Nanobody designs against a Bacteroidota MmcQ/YjbR family protein

The starting design was a 120-residue nanobody, modelled with all three CDR loops against a mostly helical face of an MmcQ/YjbR family DNA-binding protein from Bacteroidota. All structures were predictions, and every effect on binding was judged from the modelled interface rather than measured.

Target sequence: MEVEEFREMVFSFPHVVENPHFDRQAFKAQGKRIFTTLHQKSGTANLKLSPEEQATFCAFEGNVIYPVANKWGQQGWTTFEIAEVPGELMLNALESAYNASLR

Starting nanobody: QVQLQESGGGLVQPGGSLRLSCTASESEPIIYVMGWYRQISGKERELVARIEYFLGKTDYSDSVKGRFTITRDNTKNTVYLQMNSLKRGDTAVYYCNAEIFQGGRRQDIWGQGTQVTVSS

Modelled complex:
């Protein structure tokens, strides 16, 4: 999918705001924690997942879903190659990250 | 527009079994979750079971765990709810639900509901 479609999916969740953060865009529900970031130049998104869910999504074929390096990955931050990930899978992952961010 | 077609409700004795099915119409929108909710008379609609379309992750309400099983047909937009060891407290209208993404929006689509009655 295209980066713009990813952005539309992110904004389909309640009260989402976007803020610049270094070389990325960060997204969160107003007053809550960041649940995803977008690196537009590389076409990648990072999502904050539970370690259990991270393992489930990283089992998807093609090496297009993988943990972020070091402690961030160990805490559940996971990189998605936007162009390679099916829309249904991306929405399942975004819903999981969004809901976790509300707690 | 996605439409949901339900079947399988009816009258059954306590301890009996029923199988509900729900088929989503083929459509342009992304269908990423399907599931079942129920409304017990005098109560609000509550989750029974849901299944993620792509990865098949399931969630159940505590009241049905171990008795109900949600599955999907990998070749169709169809989900089933196998209901075993039915109790009088399972009497409700059961609604199929699909979570879709269309036109930049996430939204819920609902079936018309099917009555399940557990009575001797």
């Amino acid at each position: 999918m295209e980066v713009e479609e990813f952005r539309e999916m992110v904004f389909s969740f309640p009260h989402v705001v976007e803020n610049p953060h270094f070389d990325r865009q960060a997204f969160k529900a107003q007053g809550k924690r960041i649940f995803t970031t977008l690196h537009q130049k590389s076409g990648t998104a990072n999502l904050k997942l539970s370690p259990e869910e991270q393992a489930t999504f990283c089992a998807f074929e093609g090496n297009v879903i993988y943990p972020v390096a070091n402690k961030w990955g160990q805490q559940g931050w996971t990189t998605f190659e936007i162009a390679e990930v099916p829309g249904e899978l991306m929405l399942n992952a975004l819903e999981s990250a969004y809901n976790a961010s509300l707690r | 527009q996605v439409q949901l077609q339900e079947s399988g409700g009816g009258l059954v004795q306590p301890g009996g079994s029923l199988r509900l099915s729900c088929t989503a119409s083929e459509s342009e929108p992304i269908i990423y979750v399907m599931g079942w909710y129920r409304q017990i008379s005098g109560k609000e609609r509550e989750l029974v079971a849901r299944i993620e379309y792509f990865l098949g992750k399931t969630d159940y309400s505590d009241s049905v765990k171990g008795r109900f099983t949600i599955t999907r047909d990998n070749t169709k937009n169809t989900v089933y709810l196998q209901m075993n060891s039915l109790k009088r407290g399972d009497t409700a209208v059961y609604y199929c639900n699909a979570e879709i993404f269309q036109g930049g929006r996430r939204q819920d689509i609902w079936g018309q509901g099917t009555q399940v009655t557990v009575s001797s």

Numbering runs sequentially along each chain, not by an antibody scheme. In CDR1, I30 and Y32 lay against target E88 and L91. CDR2 reached target F57, F60, L89 and N92, while its R50 and K57 formed salt bridges with target E95 and E53, respectively. In CDR3, F101 and R106 covered the area around target S12, and E99 sat near target E95. This design was the first lead, and each mutation was made on the current lead.

The first design combined Y32P and L55A, and ranked far worse. Y32 had rested on target E88 and L91 with a backbone hydrogen bond to N92, and L55 had touched target F57. The variant could not be placed reliably. Proline removes a ring and constrains the backbone, while alanine shortens the reach, so either could have contributed.

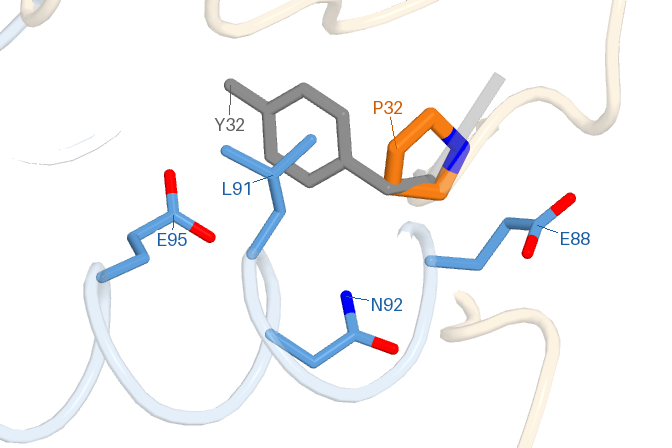
Y32P overlaid on the earlier pose by target E88, L91 and N92, with the old side chain gray, the new one orange and target residues blue. Here and below, any dashes link polar atoms that lie close in one sampled model; a bond that most other predictions lack is treated as absent in the text.

I30M with R106M was expected to reduce affinity sharply. I30 had packed against target G87, E88 and L91, and R106 had hydrogen-bonded to target S12 while lying on F13 and L91. No dependable binding mode emerged. Methionine cannot reproduce arginine's hydrogen bonding, though that loss was not tested separately.

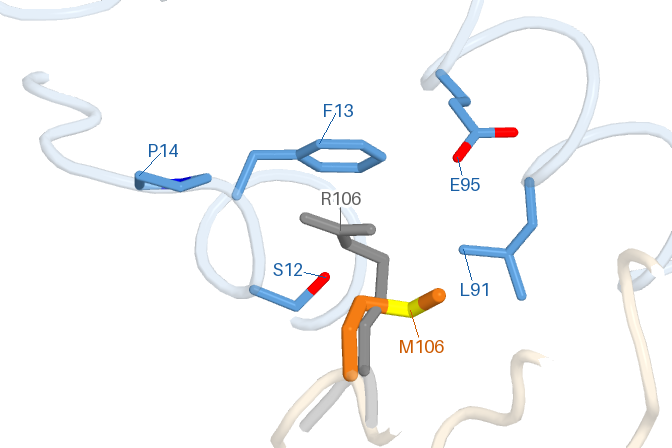
R106M overlaid on the earlier pose near target S12, F13 and L91.

For M34W in CDR1, the predicted effect was positive. Neither methionine nor tryptophan touched the target consistently, so the contacts do not explain the gain. The larger side chain may have supported the loops from within the nanobody. This design became the current lead.

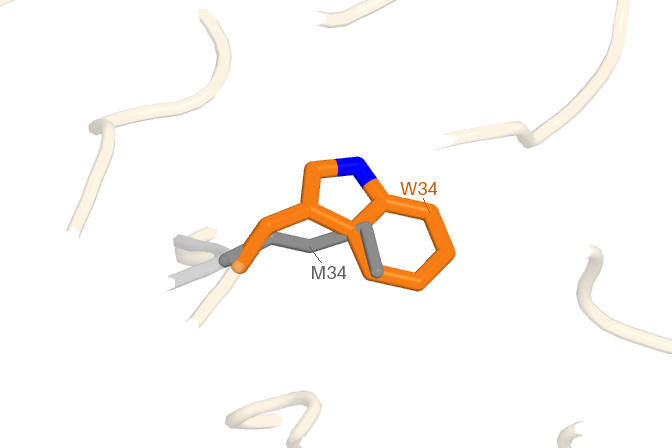
M34W, with no target residue close enough to be drawn.

E52T and G104R together were expected to hurt badly. E52 had sat against target N92, while G104 in CDR3 only grazed target E8 and S12. The variant's position was uncertain. Threonine may have been too short, or arginine too large for a site that had held no side chain.

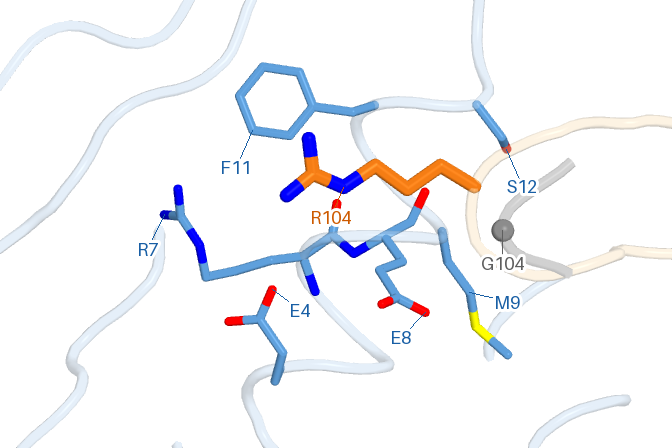
G104R overlaid on the earlier pose near target E8 and S12.

The design carrying Y32F and G104W ranked much worse. It had no reliable pose to show whether phenylalanine kept the tyrosine's contacts with target E88, L91 and N92. Losing the hydroxyl may have mattered, as may replacing a flexible glycine with a bulky ring beside target E8 and S12.

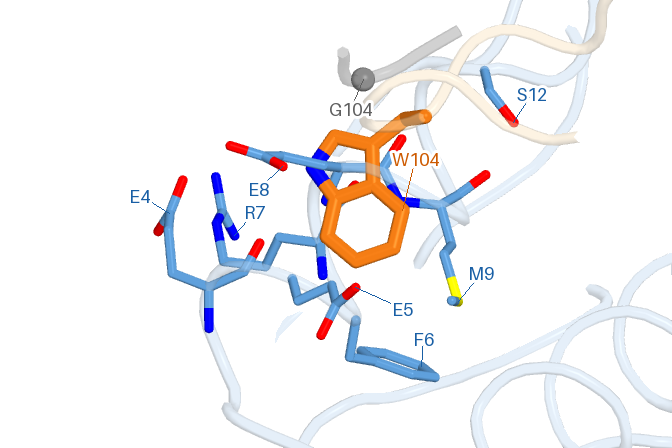
G104W overlaid on the earlier pose beside target E8, M9 and S12.

L55Y alone had a strongly negative predicted effect. In the current lead, this CDR2 leucine rested on target T56 and F57, but the tyrosine variant did not dock convincingly. The long, rigid aromatic side chain probably fitted that spot poorly.

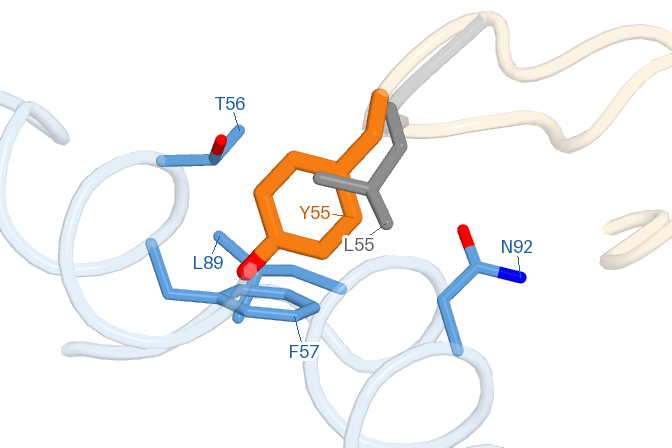
L55Y overlaid on the earlier pose next to target T56 and F57.

F101N plus R106L was expected to reduce affinity greatly. F101 had covered target E8, M9, S12 and L91, and R106 had hydrogen-bonded to both the side chain and backbone of target S12. No trustworthy complex was predicted. The pair removed a broad nonpolar surface and a hydrogen-bond donor from one patch, and either loss could have been responsible.

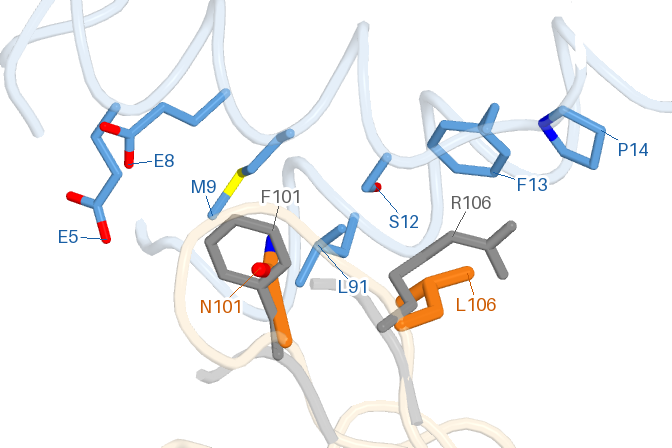
F101N and R106L overlaid on the earlier pose around target M9, S12, F13 and L91.

Combining I30F with F54N gave a design that ranked far worse. I30 had fitted against target G87, E88 and L91, and F54 against target F60 and L89. The new arrangement was unresolved. A ring may have crowded the first site, and small, polar asparagine may have left the second, hydrophobic one poorly covered.

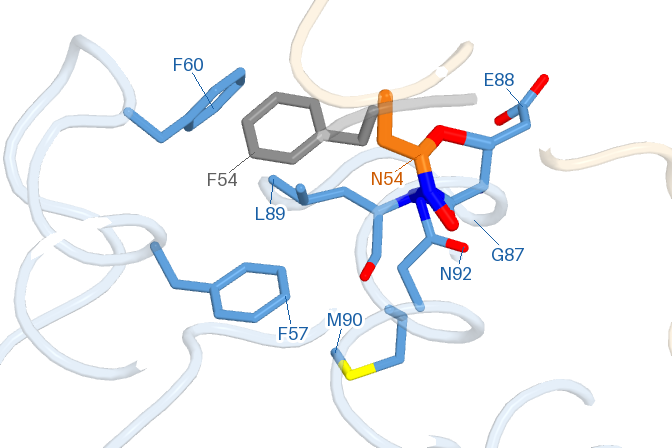
F54N near target F57, F60 and L89.

On its own, E52I was expected to hurt considerably. The glutamate had packed against target N92, and with isoleucine the nanobody had no well-defined placement. Like the threonine tried earlier, isoleucine branches close to the backbone and lacks a charge, suggesting that glutamate's shape or carboxylate mattered here.

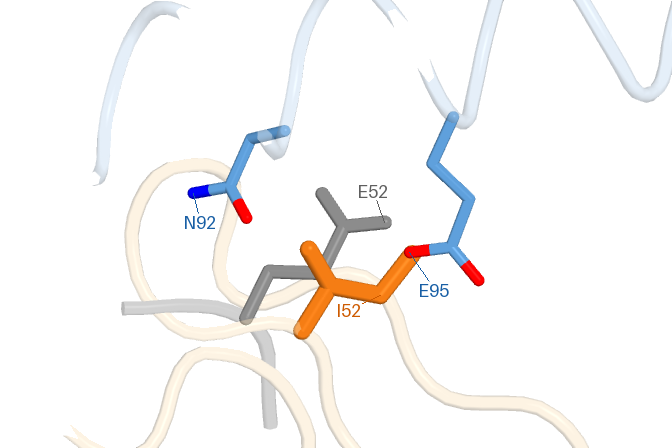
E52I beside target N92 and E95.

The predicted effect of Y32H was strongly negative. Histidine kept contact with target L91 and hydrogen-bonded to N92 and E95, but gave up the tyrosine's packing on E88. Elsewhere, binder I30 and F101 both lost target L91, and binder R106 replaced R50 as the salt-bridge partner of target E95. The new polar contacts apparently did not make up for the lost packing.

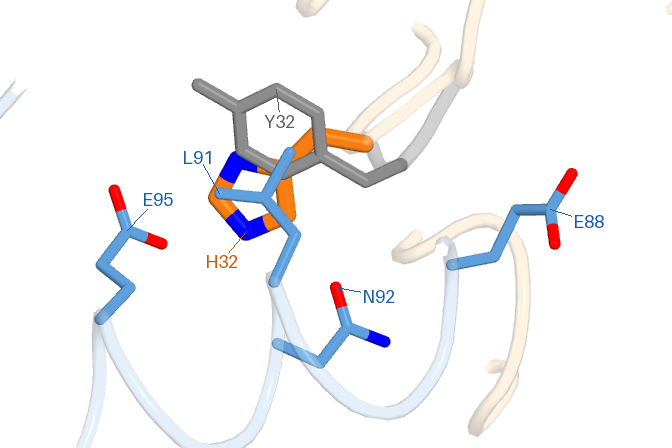
Y32H among target E88, L91, N92 and E95.

I30L with I31N ranked much worse. I30 had lain on target G87, E88 and L91, whereas I31 only brushed E88. The variant could not be positioned with confidence, and the old contacts did not reveal which CDR1 mutation was responsible.

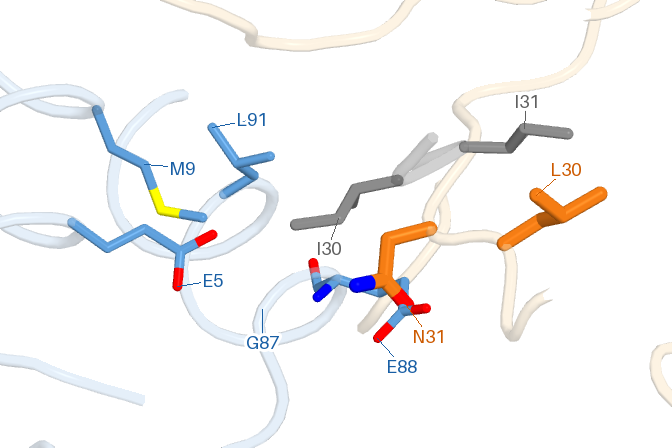
I30L and I31N overlaid on the earlier pose near target G87, E88 and L91.

L55P paired with E99R was expected to enhance affinity. E99 had placed a negative charge near target E95, and arginine turned that likely repulsion into a salt bridge. P55 kept the leucine's contact with target T56 but not F57. Binder Y53 also gained packing on target P86 and L89 and a backbone hydrogen bond to N92. The charge reversal offers a simple explanation, but proline may have helped shape CDR2, and neither was tested alone. Both joined M34W in the current lead.

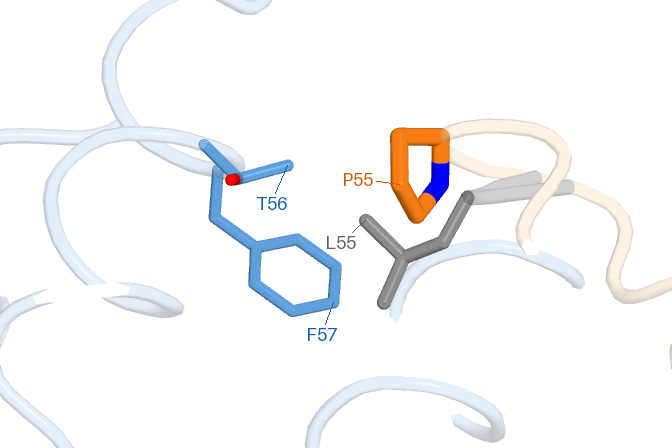
L55P next to target T56 and F57.

F54P ranked worse. Phenylalanine had by now been touching target F57, F60 and L89, with a backbone hydrogen bond to N92. Proline, which is small and has no backbone NH, kept only the L89 contact. Binder Y53 also lost target L89, and added packing of binder R99 on target E95 apparently did not compensate.

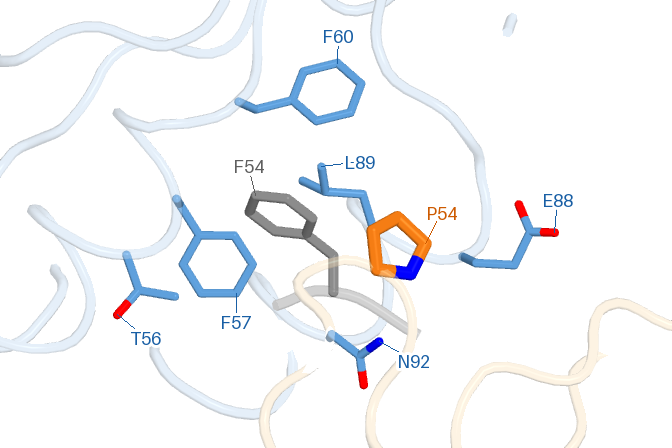
F54P near target F57, F60, L89 and N92.

For Y32I with F54Y, the predicted effect was very negative. Both original rings had packed beside target N92, Y32 on E88 and L91 and F54 on F57, F60 and L89. The variant had no settled pose. Removing the ring at 32 was the larger chemical change, but the added hydroxyl at 54 could also have interfered.

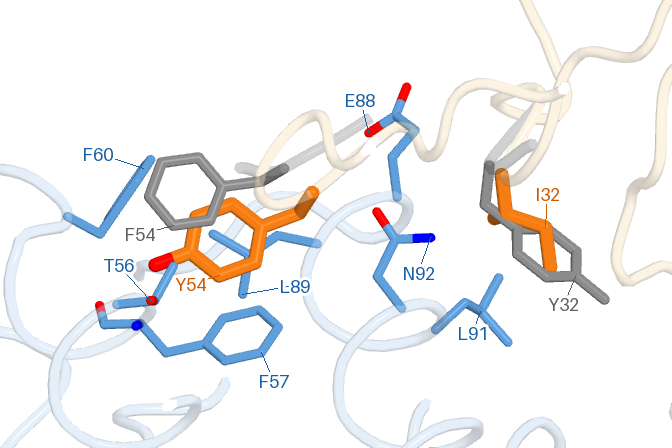
F54Y and Y32I overlaid on the earlier pose around target F57, F60, E88 and L91.

Y53M and F101V were together expected to hurt severely. Y53 had covered target P86, E88 and L89, and F101 had spanned target E8, M9, S12 and L91. The modelled complex was unreliable. Both replacements were hydrophobic, which suggests that the size or flat shape of at least one ring mattered.

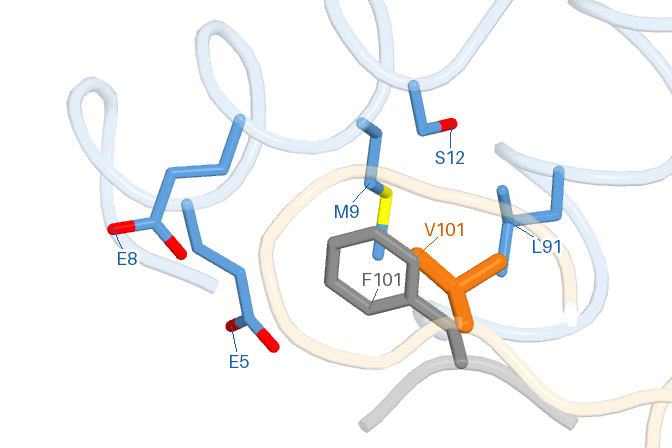
F101V overlaid on the earlier pose near target E8, M9, S12 and L91.

I30L combined with F54R was expected to help. L30 kept the isoleucine's contacts with target G87, E88 and L91. R54 gave up target F60 but retained the packing on F57 and L89 and the backbone hydrogen bond to N92, adding a salt bridge to E53 and a hydrogen bond to T56. Binder P55 lost its contact with target T56. Arginine's long chain and charged tip plausibly suited this hydrophobic patch with a polar rim, although the pairing prevents assigning credit. The result also cast suspicion on I31N in the earlier I30L design, albeit on a different lead. Both mutations were kept.

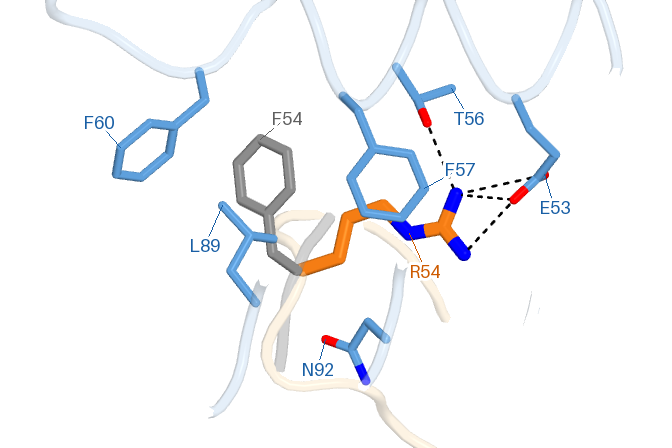
F54R among target E53, T56, F57 and L89.

This design was the best overall. It carried I30L, M34W, F54R, L55P and E99R, had a confidently predicted interface, and ranked far better than the start.

Final nanobody: QVQLQESGGGLVQPGGSLRLSCTASESEPLIYVWGWYRQISGKERELVARIEYRPGKTDYSDSVKGRFTITRDNTKNTVYLQMNSLKRGDTAVYYCNARIFQGGRRQDIWGQGTQVTVSS

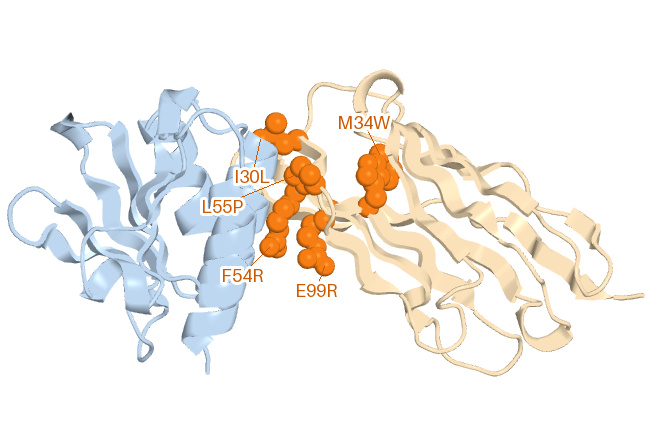
The final complex, with the target pale blue, the nanobody pale orange and side chains that differ from the start as orange spheres.

Overall, the predictions favored a binder that covered the target helix running from G87 to E95. That meant an aliphatic residue at binder position 30, tyrosines at 32 and 53, and F101 reaching from target L91 to M9. Target N92 was held by backbone hydrogen bonds from binder 32, 53 and 54, with binder E52 alongside. Around this core, the favored design offered arginines to acidic and polar groups: R54 to target E53 and T56, R99 to target E95, and R106 to target S12 and E95. It also had W34 and P55 without steady target contacts.

The single mutations that the predictions argued against were histidine at binder 32, isoleucine at 52, proline at 54 and tyrosine at 55. Evidence from paired mutations was less certain, but favored keeping Y53, F101, R106 and I31, and avoiding a large side chain at 104 or an acidic one facing target E95.